# Mutating a nanobody against a Deinococcus DUF2283 protein

A histidine on a β-strand marked the binding site, offering a ring that could both hydrogen-bond and nestle against nonpolar side chains. It belonged to the target, a DUF2283 domain-containing protein from an unclassified Deinococcus. Every structure and binding outcome here came from computation, with nothing measured.

Target sequence: MEIRIDEQANAAYIRLASGKVHETRTVGEFHVDYARSGKVLGIEILGLRQYLEKHGSIKIPPRLLQQANAA

Starting nanobody: QVQLVESGGGLVQAGGSLRLSCAASGSTDSIKQMGWYRQAPGKQRDFLAVITVGDHTTYADSVKGRFTISRDNAKNTAYLQMNSLKVEDTAVYYCAATVGEDPGRHYWGQGTQVTVSS

Predicted structure:
């Protein structure tokens, strides 16, 4: 798991798996990147400063972590 | 690589509307999402709205209901329709794109000034 923060975009990107992004969907407060297989590749948090003020830390739903581990 | 050029900024009275355009060129087939951001003097740049190539949208709470992001895939262009403008919307507005190969990296335009007068 790799986390990249882009302060100019006020965003964080959490890389969960390797692969080419086929589709991106909104899941709760996250933009989730999927492979063609439906495997979760990564998660983007838009409005990171506001997210952290509200939640205190980055909290990834367990089902997204499970979808990143699915083959 | 991806190059972005914003247009449509200008001076508008409070309560008015503007439509911003962002034209993408270069490796446009790699773009997975485009977005609009703004930076007022002395403030950090902040997210306003994004749209994916699948037309999923996300808005910052501060502009939800007033701003609408859209795109024209045939022209590789994203738009930001801004309604009910307020003096506090005065800023430089930036277009950004991310690509599927490196989705954490943003490619930025040079910005367009929007000034809202009372």
């Amino acid at each position: 798991m790799e986390i990249r923060i882009d302060e100019q975009a006020n965003a964080a990107y959490i890389r969960l798996a390797s692969g080419k992004v086929h589709e991106t969907r909104t899941v709760g407060e996250f933009h989730v990147d999927y492979a063609r297989s439906g495997k979760v590749l990564g998660i983007e948090i838009l409005g990171l400063r506001q997210y952290l003020e509200k939640h205190g830390s980055i909290k990834i739903p367990p089902r997204l972590l499970q979808q990143a581990n699915a083959a | 690589q991806v190059q972005l050029v914003e247009s449509g900024g200008g001076l508008v009275q409070a309560g008015g509307s503007l439509r911003l355009s962002c034209a993408a060129s270069g490796s446009t087939d790699s773009i997975k999402q485009m977005g609009w951001y703004r930076q007022a003097p002395g403030k950090q740049r902040d997210f306003l709205a994004v749209i994916t190539v699948g037309d999923h949208t996300t808005y910052a709470d501060s502009v939800k209901g007033r701003f609408t992001i859209s795109r024209d895939n045939a022209k590789n262009t994203a738009y930001l329709q801004m309604n009910s403008l307020k003096v506090e919307d005065t800023a430089v507005y930036y277009c950004a794109a991310t690509v599927g190969e490196d989705p954490g990296r943003h490619y930025w335009g040079q910005g367009t000034q929007v000034t809202v007068s009372s």

Numbering is sequential along each chain rather than by an antibody scheme, and residues are the nanobody's unless marked as the target's. Initially, CDR1 met target V21, H31, D33 and E44, while CDR2 lay along target T24 to T26, H31 and L46. CDR3 reached target R4, D6, A9, Y13 and R15, and the framework contacts included target Q8, A9, L46 and R49. Each step began from the parent sequence, the best design up to then.

## Step 1: H56->I

H56->I in CDR2 was computed to be favorable and was carried forward. Histidine had rested against target R25, whereas isoleucine only grazed target T24, T26 and H31. V50 and T58 also lost packing with target H31, so the contacts did not explain the gain.

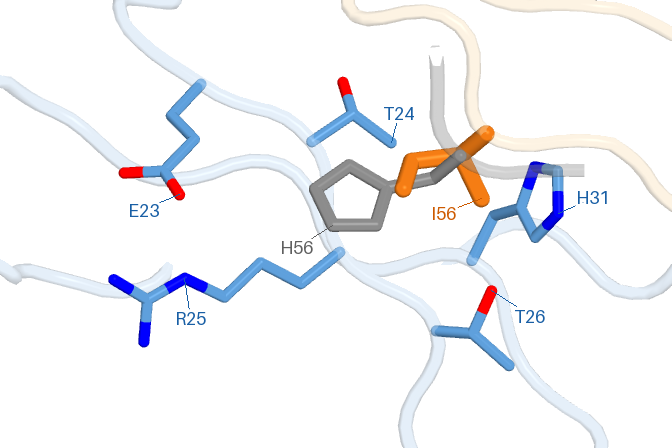
H56->I near target E23, T24, R25, T26 and H31, with the old side chain gray, the new one orange and target residues blue. Only one of the repeated predictions is pictured each time, with dashes for its possible hydrogen bonds; only those that persist from model to model count as bonds in the text.

## Step 2: T52->F and G100->Q

With T52->F in CDR2 and G100->Q in CDR3, computed binding went up, and both joined the parent sequence. Phenylalanine kept threonine's contact with target T24 and also reached target H31. Glycine had scarcely met target V21, but glutamine lay against this loop residue and hydrogen-bonded to its backbone. Both larger side chains plausibly filled unused space, though this step could not divide the credit.

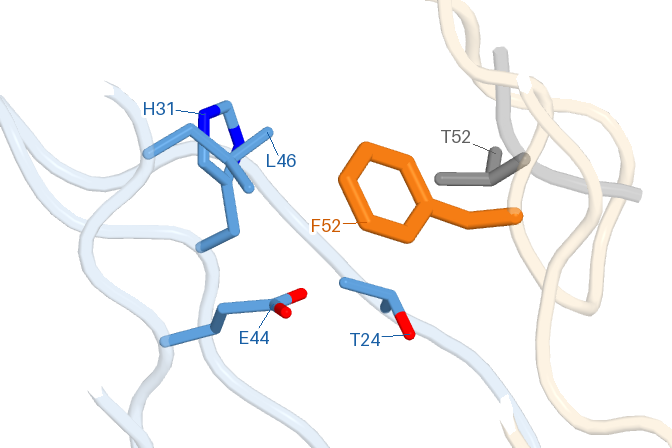
T52->F with target T24, H31, E44 and L46.

## Step 3: D102->A and G104->A

The CDR3 pair D102->A and G104->A was disfavored by the calculation and discarded. Position 102 lost its salt bridge to target R4, while A104 settled against target R4 and Y13, which glycine had only brushed. Lost charge pairing or lost glycine flexibility could have outweighed the new packing.

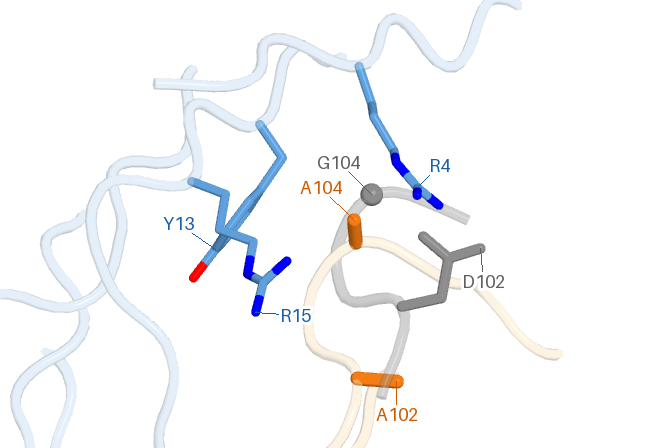
G104->A and D102->A with target R4, Y13 and R15.

## Step 4: E101->D

E101->D in CDR3 left computed binding about level and was not adopted. Either residue hydrogen-bonded to target R15 through its own backbone, which probably made side-chain length unimportant.

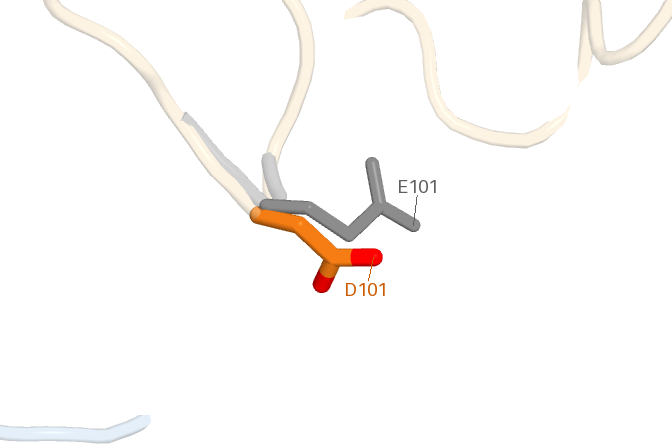
E101->D, with no target residue close enough to draw.

## Step 5: V53->A and T58->Q

V53->A and T58->Q in CDR2 were predicted to be tolerated, without gain, so the parent sequence stood. Alanine gave up valine's contacts with target V21 and H22, but still touched target E23 and kept the backbone-to-backbone hydrogen bond with target T24. Glutamine leaned on target H31 as threonine had.

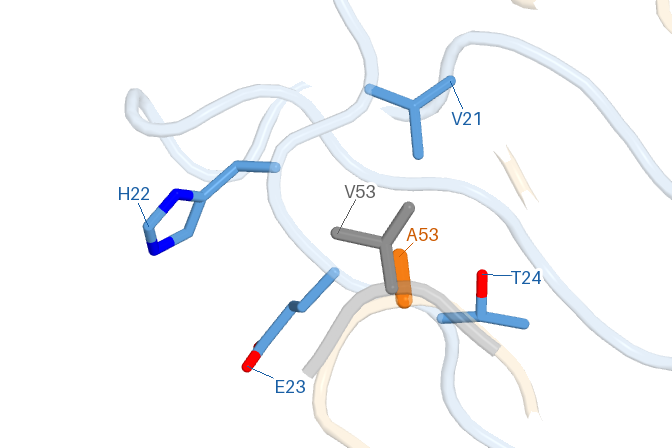
V53->A beside target V21, H22, E23 and T24.

## Step 6: K32->M

The CDR1 mutation K32->M was computed to be roughly neutral and was not kept. Lysine had formed salt bridges with target D33 and E44, and methionine instead lay against target V21. Hydrophobic contact may have compensated for the lost charge pairing.

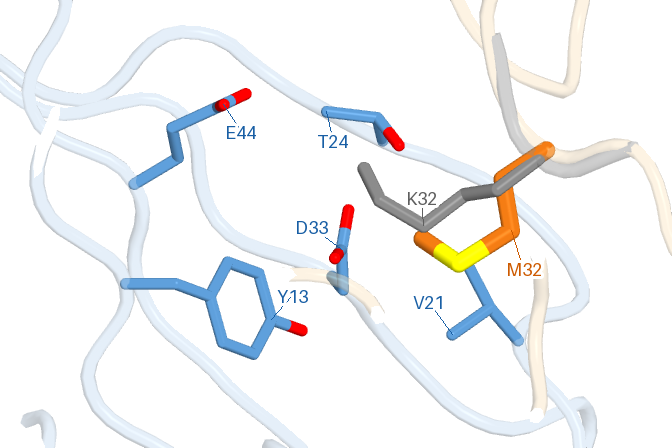
K32->M among target Y13, V21, T24, D33 and E44.

## Step 7: I56->H

The reversion I56->H was predicted to be advantageous and entered the parent sequence, alongside F52 and Q100. Isoleucine had been skimming target T24, whereas histidine fitted against target T24 and R25 and hydrogen-bonded to target T26. The preference was opposite to that of step 1, suggesting that the intervening mutations had changed how CDR2 sat on this polar strand.

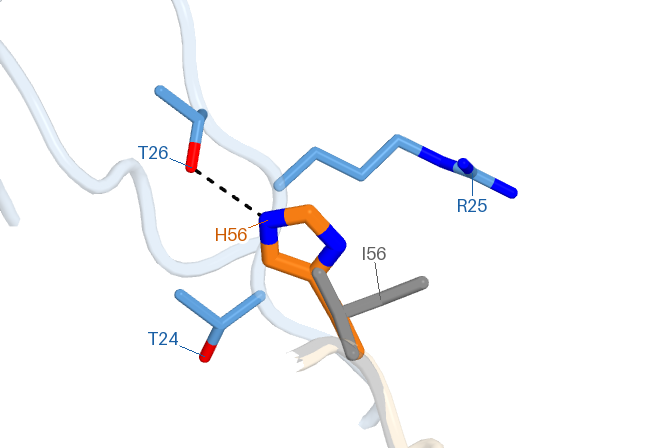
I56->H beside target T24, R25 and T26.

## Step 8: K32->Y

K32->Y was predicted to be severely damaging and was dropped. A hydrogen bond replaced the salt bridge to target D33, and lysine's packing with target V21 and D33 disappeared. In CDR3, E101 lost its backbone bond to target R15. Since uncharged methionine had been tolerated, the rigid, bulky ring seemed a likelier cause than the missing charge.

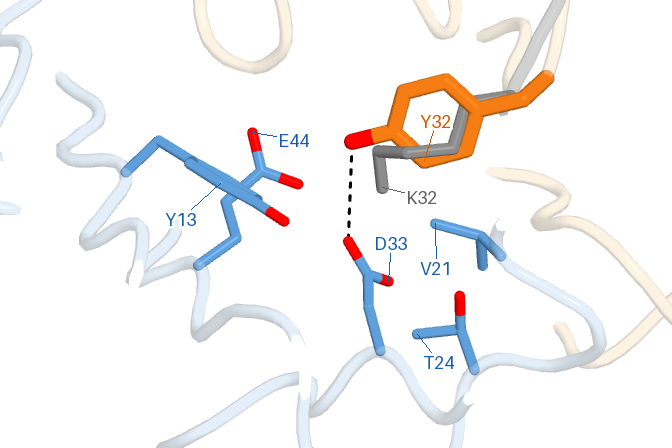
K32->Y among target Y13, V21, T24, D33 and E44.

## Step 9: F52->V

After F52->V, computed binding went down sharply, and phenylalanine stayed. Valine touched target T24 but no longer reached target H31, and neighboring V53 lost its packing with target V21, H22 and E23. The ring may have helped seat this whole stretch of CDR2.

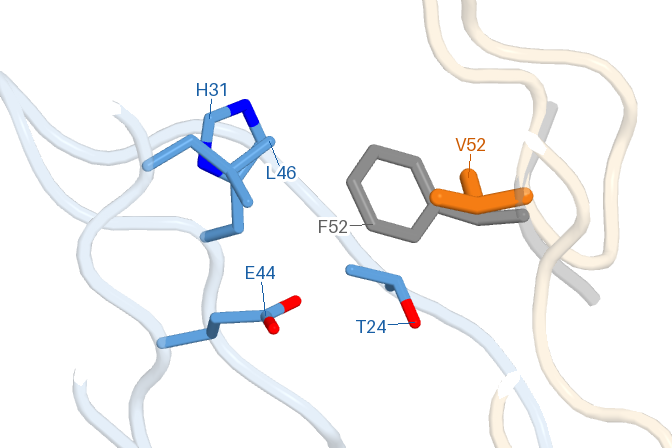
F52->V with target T24, H31, E44 and L46.

## Step 10: F52->I and G104->S

A design with F52->I and G104->S was predicted to bind far worse and was set aside. Isoleucine retained contact with target T24 and H31, while serine hydrogen-bonded to target R4 and R15 and met target Y13. However, V53 again lost its contacts with target V21 to E23. A β-branched residue at 52 or a side chain at 104 might have shifted the loops, but neither was isolated here.

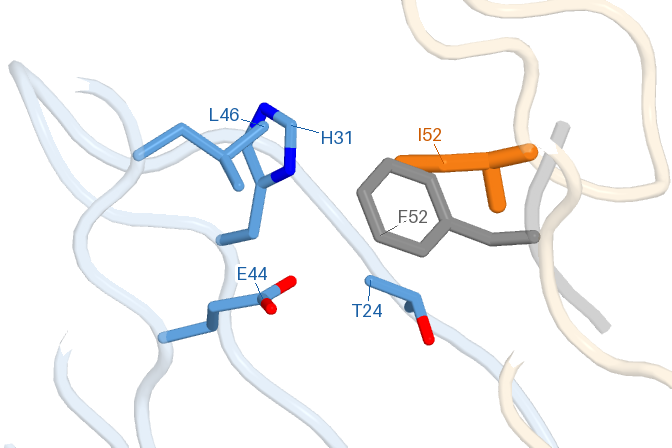
F52->I with target T24, H31, E44 and L46.

## Step 11: H106->M

H106->M in CDR3 was computed to be unfavorable and was not retained. Histidine had touched target D6 and A9, hydrogen-bonding to the aspartate through both side chain and backbone. Methionine kept only the contact with target A9, suggesting that this acidic spot needed a polar partner.

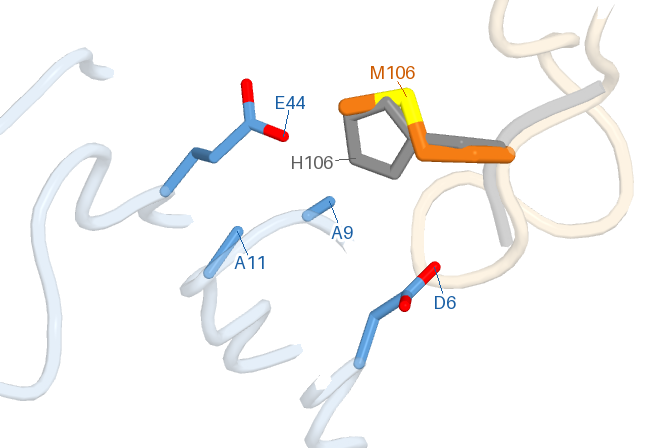
H106->M near target D6, A9, A11 and E44.

## Step 12: Q100->R

The calculation disfavored Q100->R, leaving glutamine in place. Arginine engaged more of the target locally, lying along target K20 and V21 and bonding to the backbone of target V21 and H22. Meanwhile, V53 lost its packing with target V21 to E23. The longer side chain may have competed with CDR2 for the same surface.

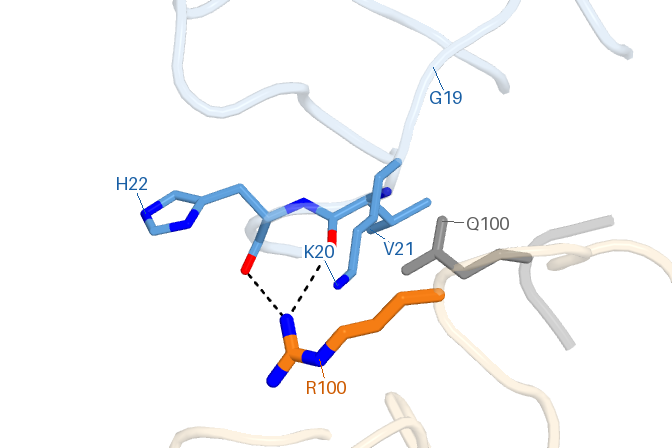
Q100->R beside target G19, K20, V21 and H22.

## Step 13: H106->Y

H106->Y was predicted to be tolerated, with little change, and was not adopted. Tyrosine lost the side-chain bond to target D6 but preserved the backbone bond and the packing with target D6 and A9. It also touched target A11 and hydrogen-bonded to target E44. Set beside methionine, this pointed to a preference for a polar ring.

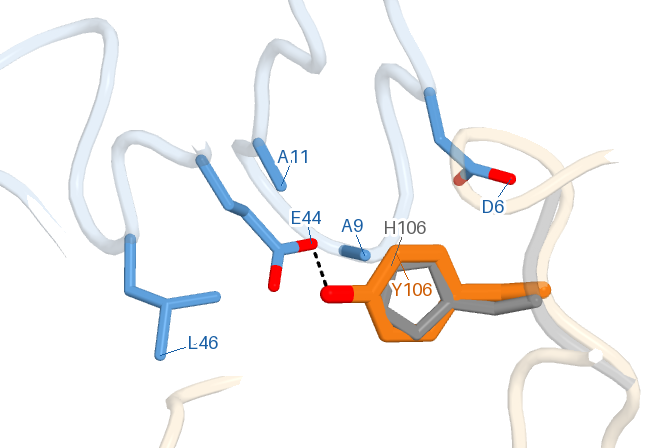
H106->Y near target D6, A9, A11, E44 and L46.

## Step 14: F52->Y and G104->Y

Computed binding went down with F52->Y and G104->Y, so neither was kept. Y52 still covered target T24 and H31. Y104 spread across target E2, R4, Y13 and R15, hydrogen-bonding to the glutamate. Yet V53 lost its contacts with target H22 and E23 and its backbone bond to target T24. Added bulk at either position could have displaced CDR2.

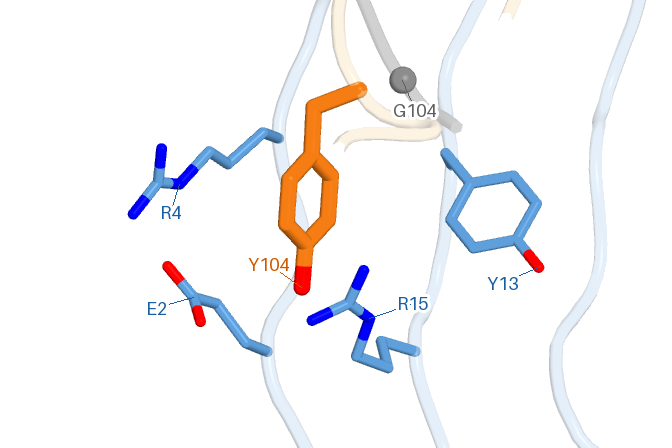
G104->Y with target E2, R4, Y13 and R15.

## Step 15: Q33->Y and P103->E

Q33->Y in CDR1 with P103->E in CDR3 was computed to be strongly unfavorable and was discarded. Tyrosine maintained glutamine's hydrogen bond to target E44. Glutamate stayed against target Y13 and replaced proline's packing with target R15 by a salt bridge, but E101 lost its backbone bond to that arginine. Removing proline may have loosened CDR3, although crowding by tyrosine was also possible.

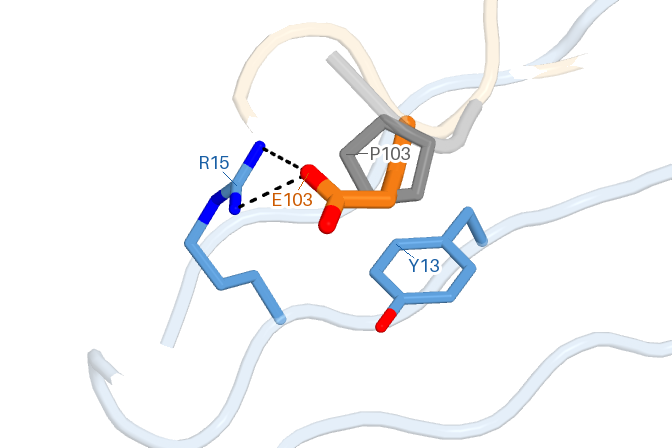
P103->E beside target Y13 and R15.

## Step 16: F52->T

The reversion F52->T was predicted to bind worse, and the parent sequence stood. Threonine met target T24 but not H31, and V53 lost its backbone bond to target T24 and its contacts with target H22 and E23. This isolated a benefit of phenylalanine that step 2 could not. The contacts did not explain why threonine cost less than the similarly shaped valine.

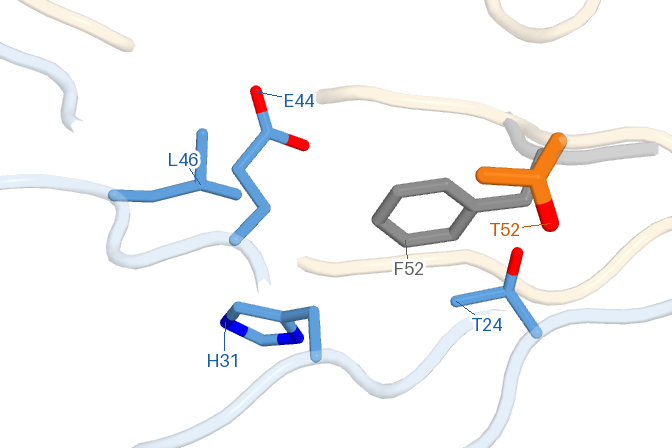
F52->T with target T24, H31, E44 and L46.

## Step 17: V53->N and P103->M

V53->N with P103->M was heavily disfavored by the calculation and was dropped. Asparagine merely brushed target E23 and T24, without valine's backbone bond, and H56 lost packing with target T24 and R25. Methionine kept contact with target Y13 but exchanged target R15 for V21. As in step 15, E101 lost its bond to target R15, consistent with proline shaping the loop, though P103 was never changed alone.

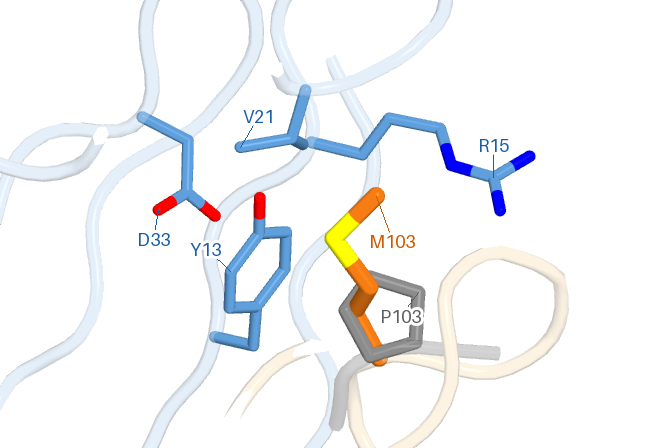
P103->M among target Y13, R15, V21 and D33.

## Step 18: Q33->R and Q100->M

Together, Q33->R and Q100->M were predicted to be damaging and were not carried forward. Arginine turned the hydrogen bond with target E44 into a salt bridge. Methionine still touched target V21, but its side chain could not donate a hydrogen bond to that backbone, and V53 lost packing with target V21 to E23. Either mutation could have been responsible.

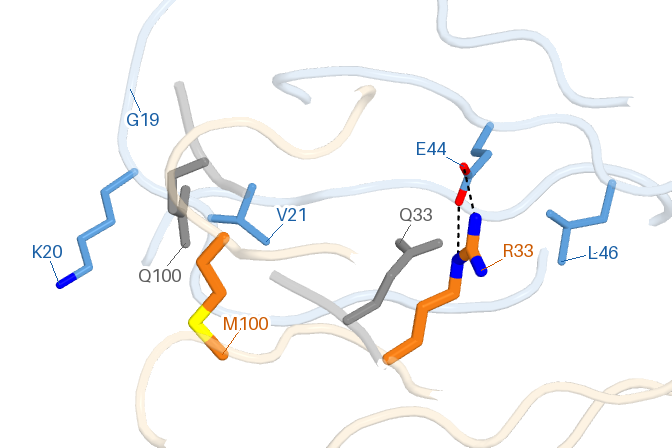
Q100->M and Q33->R with target G19, K20, V21, E44 and L46.

## Step 19: D102->Q

D102->Q made no clear difference to computed binding, and aspartate remained. Glutamine lost the salt bridge to target R4 and found no lasting partner, but R105 also ceased to sit near that like-charged arginine, perhaps offsetting the loss. The bridge thus appeared dispensable, casting doubt on it as the sole explanation for step 3.

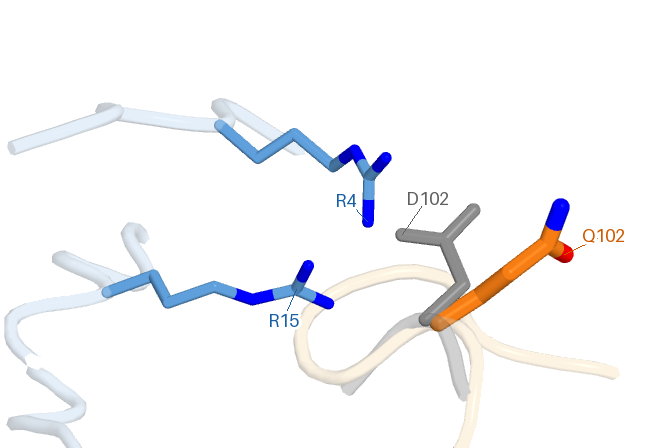
D102->Q near target R4 and R15.

## The resulting design: T52->F and G100->Q

The best design overall was the parent sequence established in step 7. It differed from the start only by T52->F and G100->Q, and was predicted to bind far better, with a confidently modelled interface.

Final nanobody: QVQLVESGGGLVQAGGSLRLSCAASGSTDSIKQMGWYRQAPGKQRDFLAVIFVGDHTTYADSVKGRFTISRDNAKNTAYLQMNSLKVEDTAVYYCAATVQEDPGRHYWGQGTQVTVSS

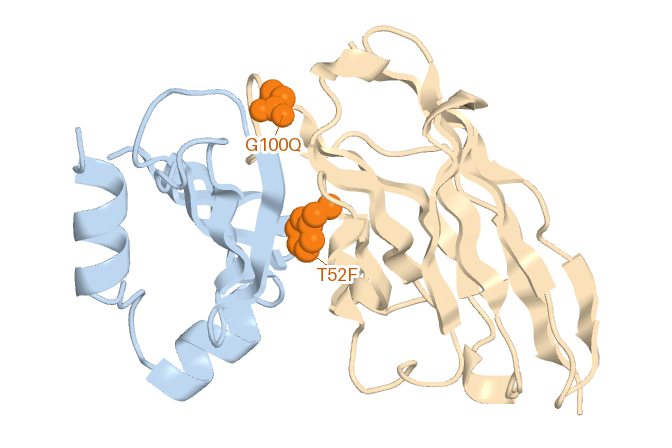
The whole final complex, with the target pale blue, the nanobody pale orange and the changed side chains, F52 and Q100, as orange spheres.

## What the predictions favored

Along the target strands, the predictions favored phenylalanine at 52 over target T24 and H31 and, in that background, histidine at 56 beside target T24 to T26. A small nonpolar residue suited position 53, with its backbone bonded to target T24. In CDR3, they favored glutamine at 100 against the target V21 backbone and a polar ring, histidine or tyrosine, at 106 near target D6 and A9. In CDR1, position 32 accepted flexible lysine or methionine, while Q33 supplied a hydrogen bond to target E44. Framework Y37, Q44, R45, F47 and W108 completed the interface but were not varied.

The calculations argued against tyrosine at 32, β-branched residues at 52, arginine at 100 and methionine at 106. Q33, P103 and G104 seemed best left alone, on evidence from paired mutations only, whereas 101 and 102 tolerated the polar replacements tried. Above all, the predictions favored keeping CDR2 seated on target V21 to T26, since extra contacts elsewhere repeatedly failed to help when V53 lost its hold there.